# Designing a minibinder against ribosomal protein bS6

The target is small ribosomal subunit protein bS6 from Acidobacteriota.

Target sequence: MRIYEELFIAKPDAPDEEVDQFVEQLRTQLTSAGATVDKVDKWGKRRLAYRVGKYREGAYVLLQFSAGPETVKELERRLRVSDLVIKFLTVRIDETMKRLEKRKKEREKRAARRGAAASAAGAPGIPGAPAAPQAEVPAMPGLPKES

Starting minibinder: MKESEAKEKVLRVLRRLNEGEYIEIVKVSIKMYRVFSKVVQKLYDINPDVGIDEDGELIIRFNPESFPKKVSEEEILKAIDDYEDLFEEVEENQ

Predicted structure:
């Protein structure tokens, strides 16, 4: 089992409901094959760097999931034949995720030490104060390709 | 790409954009696109053009006509610093 990101571009004129239904079909395909879908992130419409056919815009969708290689192959086949999908890109992100989780834990430890230092300076308490680590942005892994 | 190299690349691209240069960046990682997107949104409140080419590689394009505002180097460095965590994500193990 490896961790992947799938970025795909949907036709800009497709209704949001059609895109949502397609995403649910992809989630079902992945989970039926024993995969786990960790995140679905819709970026919204963005201008394309290239025109693809007559399209100058596209709606970008990012999926993060854990799956075996055969499941990824079938996902890519589904995207390739779909009329909704203009383009797609698959990236494996296992090592990136390990580094991001390590750095997140280090930040949380540093924040806890600062909180403890403030308490040691005689400031009491946690009267419902925001002592929790700050809003977790799910780590977005990078592509290991470089121009 | 190392985190420091990613920061330098963003800085150089935005300096060139300030000079009115048309810029295309090929073979961009999803994470590198994300940091560009965040920094550029912070500075300009718009996104650069983005695409996936026929080889399945991400491409970013900056048309200077879409970015008429000039930003100071201090503002660029501040925006880069504000997104330190995202630049950490750009580092590749591959």
């Amino acid at each position: 089992m490896r961790i992947y990101e799938e970025l795909f571009i949907a036709k800009p004129d497709a209704p949001d409901e059609e895109v949502d239904q397609f995403v649910e079909q992809l989630r079902t395909q992945l989970t039926s094959a024993g995969a786990t879908v960790d995140k679905v992130d819709k970026w919204g419409k963005r201008r394309l760097a290239y025109r693809v056919g007559k399209y100058r815009e596209g709606a970008y969708v990012l999926l993060q999931f854990s799956a075996g290689p055969e499941t990824v192959k079938e996902l890519e086949r589904r995207l390739r034949v779909s009329d909704l999908v203009i383009k797609f890109l698959t990236v494996r992100i296992d090592e990136t995720m390990k580094r991001l989780e390590k750095r997140k834990k280090e930040r949380e430890k540093r924040a806890a030490r600062r909180g403890a230092a403030a308490s040691a300076a005689g400031a009491p308490g946690i009267p419902g104060a925001p002592a929790a680590p700050q809003a977790e942005v799910p780590a977005m892994p990078g592509l290991p390709k470089e121009s | 790409m190392k985190e420091s190299e990613a920061k330098e690349k963003v800085l150089r691209v935005l300096r060139r954009l300030n000079e009115g240069e048309y810029i295309e960046i090929v073979k961009v990682s999803i994470k590198m696109y994300r940091v560009f997107s965040k920094v550029v949104q912070k500075l300009y409140d718009i996104n650069p053009d983005v695409g996936i080419d026929e080889d399945g590689e991400l491409i970013i394009r900056f048309n200077p006509e879409s970015f008429p505002k000039k930003v100071s180097e201090e503002e660029i460095l501040k925006a880069i610093d504000d997104y330190e965590d995202l630049f950490e994500e750009v580092e590749e193990n591959q």

All structures and binding effects here come from computation, not from measurement.

## Step 1: D49->A

With D49->A, predicted binding is improved over the starting design. D49, in the binder's second strand, forms a salt bridge with target R47 and lies against target R47, L48 and A49. Alanine gives up the charge and touches only R47.

Fewer contacts do not explain a gain. One possibility is that alanine avoids the cost of stripping water from a carboxylate at the interface. This variant becomes the template, the best design so far, on which the next change is made and against which it is judged.

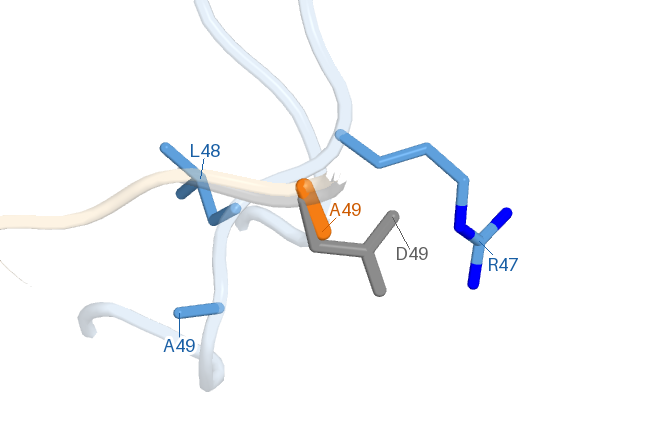
D49->A beside target R47, L48 and A49, with the old binder overlaid on the new pose (old side chain gray, new one orange, target residues blue). Here and below, any dashes link polar atoms that lie close in one sampled model; the text goes by what most predictions agree on, which may be fewer bonds.

## Step 2: Y33->F + E54->D

This pair is predicted to bind worse. In the template, Y33 of the binder's second helix rests against target W43 and hydrogen-bonds to target R46, while binder loop residue E54 only grazes target Y50 and K87.

The variant cannot be placed reliably on the target, so its contacts are unknown. Phenylalanine keeps the ring but lacks the hydroxyl, making a lost bond to R46 a plausible cause, although the shorter acid at 54 may contribute. The template is kept.

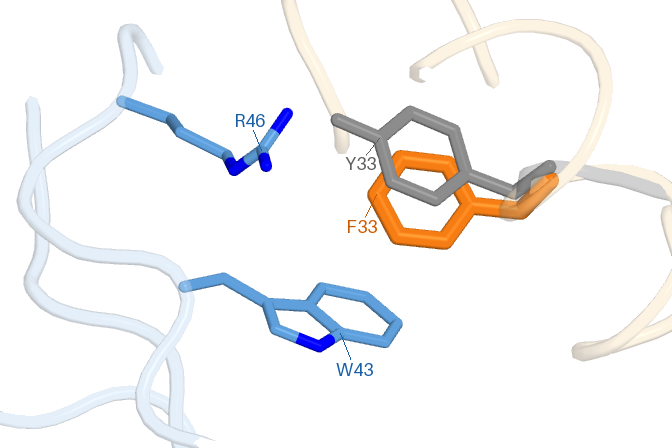
Y33->F, shown with target W43 and R46.

## Step 3: V50->P

V50->P brings a large predicted loss. Binder V50 lies against target R46 and Y60, and its backbone hydrogen-bonds to Y60 and to the backbone of target R47 and A49.

No trustworthy pose emerges for the variant. Proline has no backbone NH to donate and restricts the chain's shape, which may unsettle this pairing in the present template, though it need not do so in every sequence context. The change is dropped.

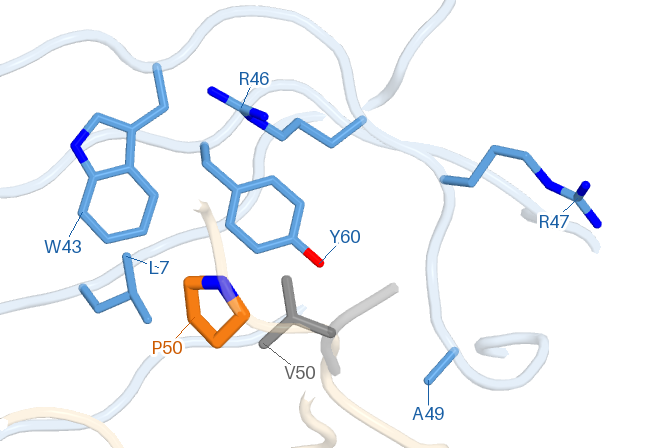
V50->P among target residues including R46, R47, A49 and Y60.

## Step 4: N47->E + I52->N

Predicted affinity falls sharply with these changes. Binder loop residue N47 touches target R46 and hydrogen-bonds to it. I52, in the second strand, sits against target I9, K87 and F88, with a backbone hydrogen bond to target Y50.

The variant's placement is uncertain. Glutamate might seem a good partner for R46, but asparagine at 52 would bring a polar amide to a largely nonpolar patch. That mismatch is a reasonable suspect, though the effects cannot be separated. Neither change is retained.

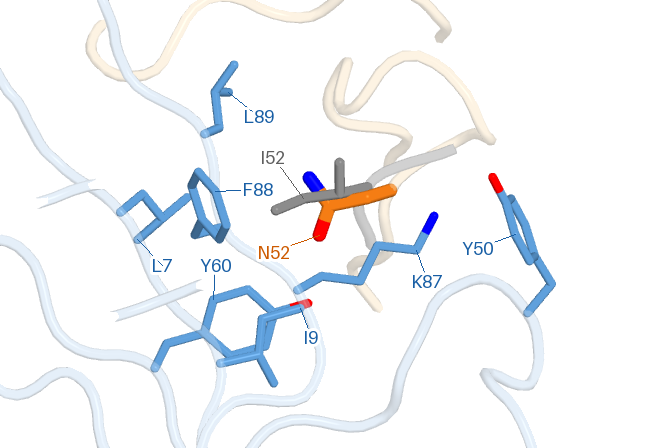
I52->N, overlaid on the earlier design's pose, near target I9, Y50, K87 and F88.

## Step 5: V50->E + I52->L

The variant is predicted to bind much worse. Both changes fall in the binder's second strand, where V50 meets target R46 and Y60 and pairs with the target backbone, and I52 meets target I9, K87 and F88.

There is no dependable model of the new contacts. Glutamate puts a charge where a compact nonpolar group sat, and leucine branches farther from the backbone than isoleucine. Either could spoil the strand's fit, and the template stays as it is.

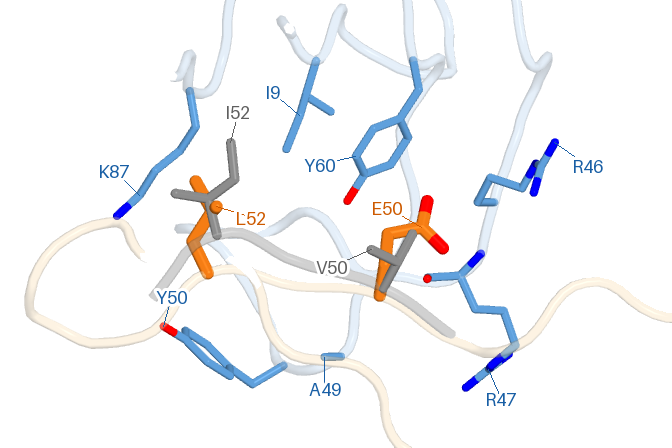
V50->E + I52->L, overlaid on the earlier design's pose, with target I9, R46, R47, Y60 and K87.

## Step 6: K31->R + S37->D

Together these give a large predicted gain. Both lie in the binder's second helix. R31 keeps the salt bridge that lysine made with target E5, and D37 turns serine's hydrogen bond with target R46 into a salt bridge.

Elsewhere, binder N47 trades its hydrogen bond to R46 for a backbone bond with target R47, and binder E91 reaches target T96. Binder R34 now lies near the like charge of target R46 instead of target K39. An acid at 37 plausibly helps by pairing with R46 and offsetting this cluster of positive charge, but neither change is tested alone. Both enter the template.

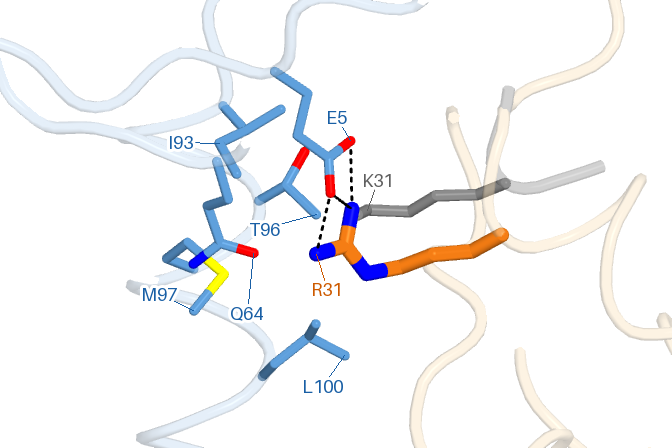
K31->R, with target E5, Q64, I93 and T96 among the surrounding residues.

## Step 7: S66->E + Q94->E

Predicted binding is essentially unchanged. In a binder loop, E66 replaces serine's hydrogen bond to target R47 with a salt bridge. Position 94, at the binder's end, makes no lasting contact as either residue, and binder I30 loses touch with target E5.

A new salt bridge is therefore no guarantee of a gain, perhaps because water competes well for charges on an exposed loop. The template remains the design from step 6.

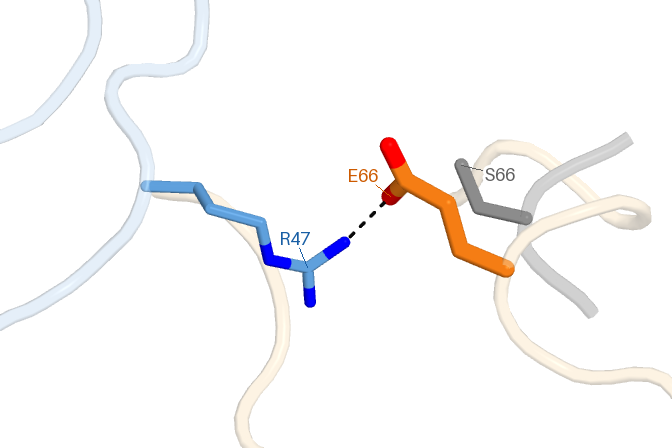
S66->E next to target R47.

## Step 8: I30->N + N47->Y + E88->Y + E91->Q

Predicted binding is greatly reduced by this combination. In the binder's second helix, I30 lies against target E5, W43 and L62, whereas asparagine offers only a hydrogen bond to E5. In the third helix, Y88 gives up glutamate's salt bridge with target R107, though it rests against target R103 and R107 and bonds to the R103 backbone.

Binder Y47 and Q91 keep their predecessors' contacts, while binder L58 loses target L89. The lost nonpolar contact at 30 and the lost charge pair at 88 are the likeliest costs, but neither is isolated. The whole set is discarded.

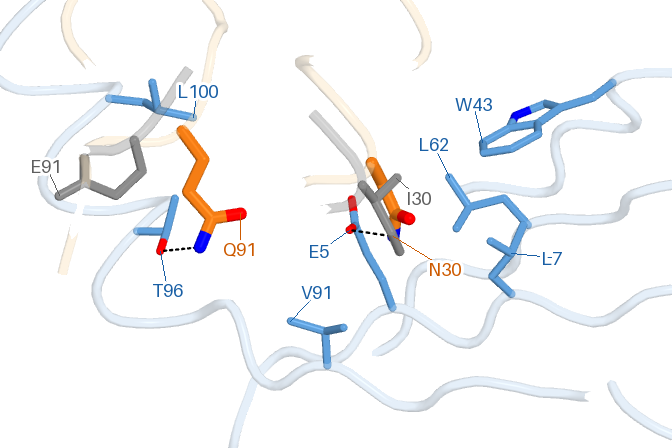
I30->N + E91->Q, with target E5, W43, L62 and T96 among the residues drawn.

## Step 9: V26->M + V50->P + R61->K + E92->A

This set is predicted to bind better. Binder loop position 26 stays clear of the target, and K61 in the third strand keeps arginine's contact and hydrogen bond with target A49. P50 loses the backbone bond to target R47 but still meets target R46 and Y60 and bonds to target A49 and Y60. In the third helix, E92 had no stable partner, but A92 touches target L100 and makes a backbone hydrogen bond to target R99.

Binder I30 also gains target L89 while losing E5, binder I59 reaches target A49, and binder E91 forms a salt bridge with target R103. Binder N47 loses its bond to target R47, and binder L58 leaves target L89.

The small alanine may let the third helix settle closer, but no single change can be credited. The proline that accompanied a large predicted loss in step 3 is tolerated here, so its effect appears to depend on the surrounding sequence. All four changes join the template.

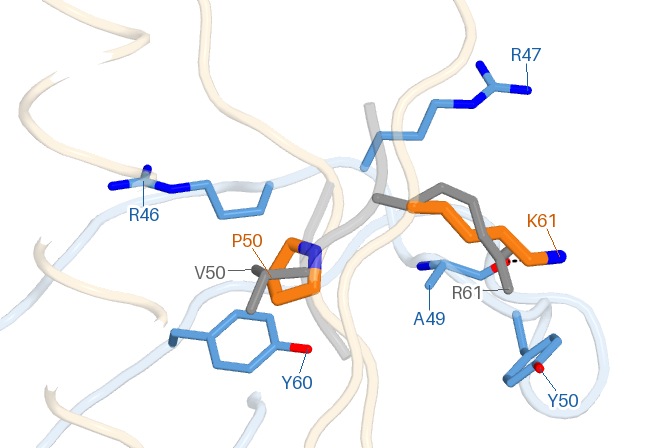
V50->P + R61->K beside target R46, R47, A49, Y50 and Y60.

## Step 10: N47->P

N47->P leaves predicted affinity about the same. In this template, binder N47 simply leans against target R46, and proline does likewise. With no hydrogen bond to the target left to lose, the loop apparently accommodates the ring. The template keeps asparagine.

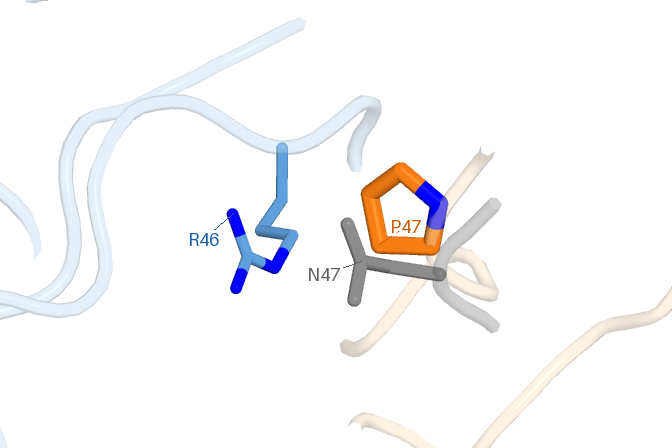
N47->P alongside target R46.

## Step 11: I52->F

Predicted affinity falls with I52->F. Binder I52 now fits against target I9, K87, F88 and L89, with a backbone hydrogen bond to K87. Phenylalanine loses both the F88 contact and that bond.

Binder P50 also loses its bond to target Y60, binder L58 leaves target L7, and binder E88 touches target R103 but loses its backbone bond there. Binder E24 gains contact with target Y50. The bulkier ring seems to shift the strand out of place, and isoleucine stays.

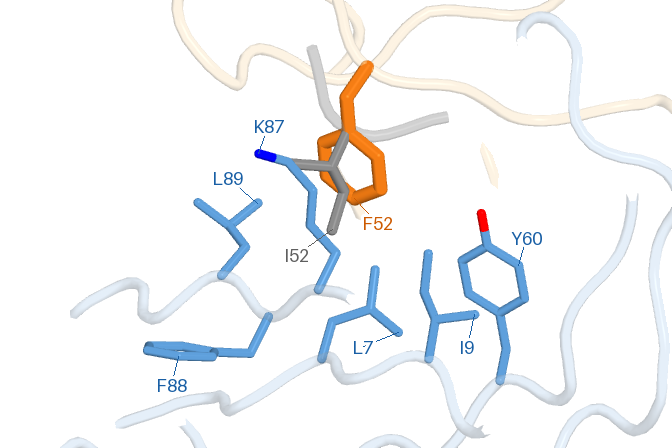
I52->F among target residues including I9, K87, F88 and L89.

## Step 12: S66->Y + L77->Q

The result is a large predicted loss. In the template, neither binder loop residue S66 nor third-helix residue L77 touches the target consistently, and the variant has no reliable pose, so contacts do not explain the outcome. Glutamine might weaken the binder's own fold, or tyrosine might crowd the loop. Both changes are set aside.

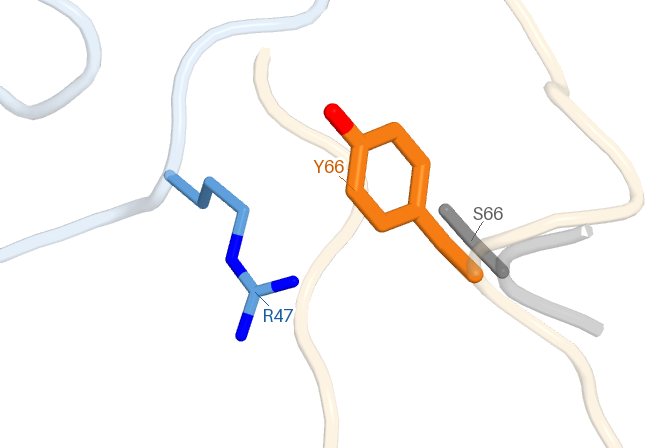
S66->Y, drawn with target R47.

## Step 13: E89->L

With E89->L, predicted binding is reduced. This position in the binder's third helix touches target L100 as either glutamate or leucine, and the only contact lost is between binder I30 and target L89.

Leucine looks like a natural partner for L100, yet it gains no new contact. Removing a negative charge near the target's arginine-rich helix may be the cost. Glutamate is retained.

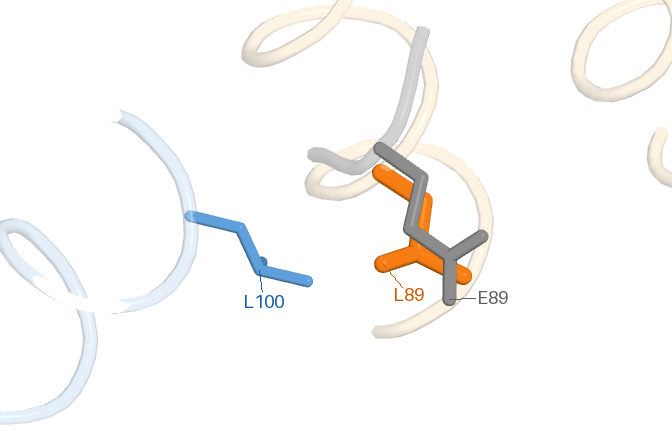
E89->L next to target L100.

## Step 14: I30->K + A49->Y + E88->L + N93->Y

This variant is predicted to bind far worse. In the template, binder I30 nestles among target L7, W43, L62 and L89, and binder A49 touches target R47. Binder E88 forms a salt bridge with target R107 and a backbone bond to target R103, while binder N93 touches and hydrogen-bonds to target T96.

The new complex is too uncertain to read. Lysine would put a charge into a hydrophobic patch, leucine cannot form the salt bridge, and the tyrosines add bulk. Any of these could contribute, and none is carried forward.

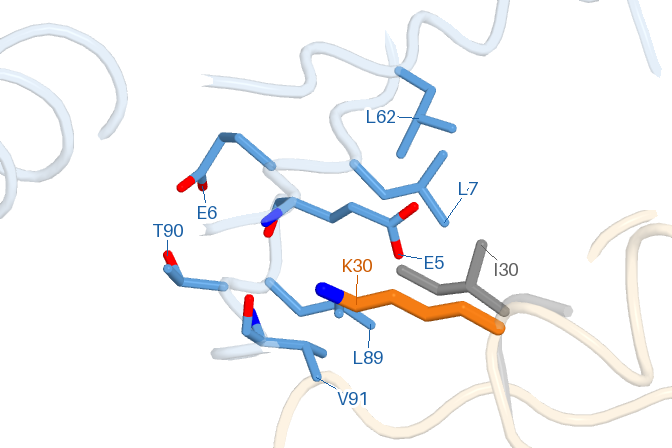
I30->K, overlaid on the earlier design's pose, near target E5, L7, L62 and L89.

## Step 15: M26->S + R31->Y

Predicted affinity drops steeply. Binder M26 has no persistent target partner, but binder R31 forms a salt bridge with target E5 and rests against target T96.

The variant finds no convincing pose. Lysine and arginine at 31 both pair with E5, so losing the positive charge is a plausible cause, although serine at 26 could also affect the binder's shape. The template is unchanged.

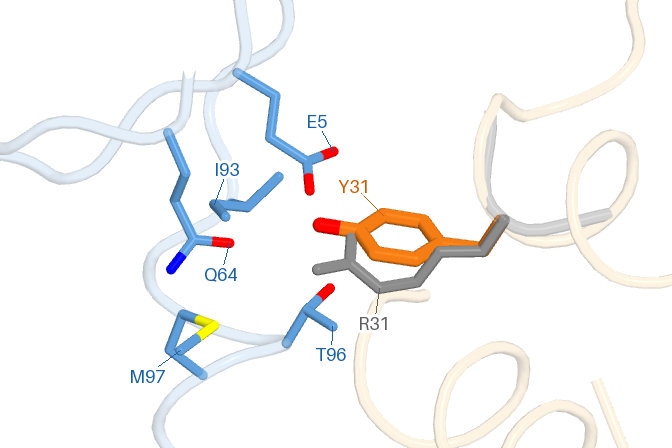
R31->Y, overlaid on the earlier design's pose, near target E5, Q64 and T96.

## Step 16: I30->L

I30->L gives a predicted loss. At this binder position, leucine keeps target L7 and W43 and picks up E5, but loses L62 and L89. Binder L58 shifts from target L7 to L89, and binder E88 loses its backbone bond to target R103.

The side chains are isomers, so the patch seems to select for shape as well as hydrophobicity. Isoleucine is kept.

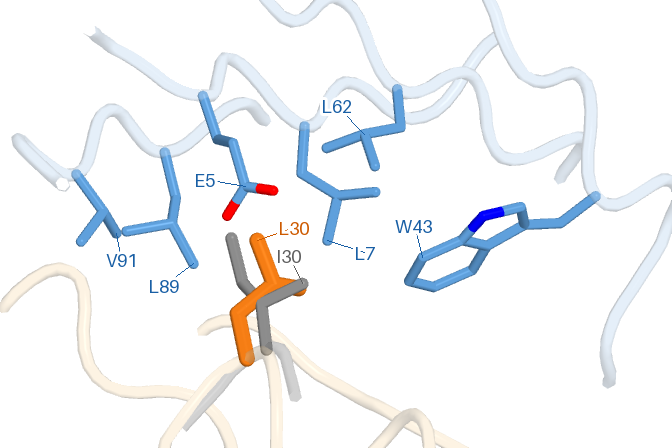
I30->L among target E5, L7, W43, L62, L89 and V91.

## The resulting design

The best design overall is the template from step 9, which is predicted to bind much better than the start and has a confidently modelled interface. It carries V26->M + K31->R + S37->D + D49->A + V50->P + R61->K + E92->A.

Final sequence: MKESEAKEKVLRVLRRLNEGEYIEIMKVSIRMYRVFDKVVQKLYDINPAPGIDEDGELIIKFNPESFPKKVSEEEILKAIDDYEDLFEEVEANQ

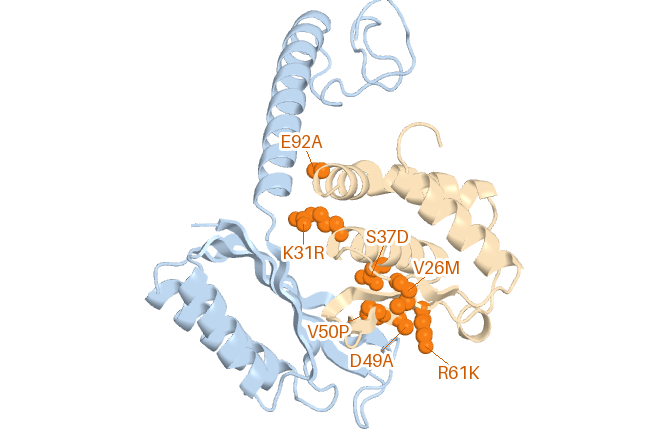
The whole final complex, with the target pale blue, the binder pale orange and side chains that differ from the start as orange spheres.

## What this target wants from a binder

The predictions favor isoleucine at two hydrophobic anchors: binder position 30, against target L7, W43, L62 and L89, and binder position 52, against target I9, K87, F88 and L89. Even the nonpolar changes I30->L and I52->F lower predicted affinity, and every combination placing a polar or charged residue at either site fares much worse.

Around these anchors, the models favor complementary polar groups, though the evidence comes mostly from combined changes. The binder does best with arginine at 31 for target E5, tyrosine at 33 for target W43 and R46, aspartate at 37 for target R46, and glutamates at 88, 89 and 91 facing the target helix bearing L100, R103 and R107. Alanine at binder position 92 fits beside target L100.

Along the binder's second strand, the predictions favor alanine over aspartate at 49, and a compact nonpolar residue at 50 that preserves backbone pairing with target A49. Proline serves there in only one of the two contexts tried. The main things to avoid are reshaping the anchors, removing the helices' charge pairs, and assuming that an extra salt bridge must help or that residues outside the interface are free to change.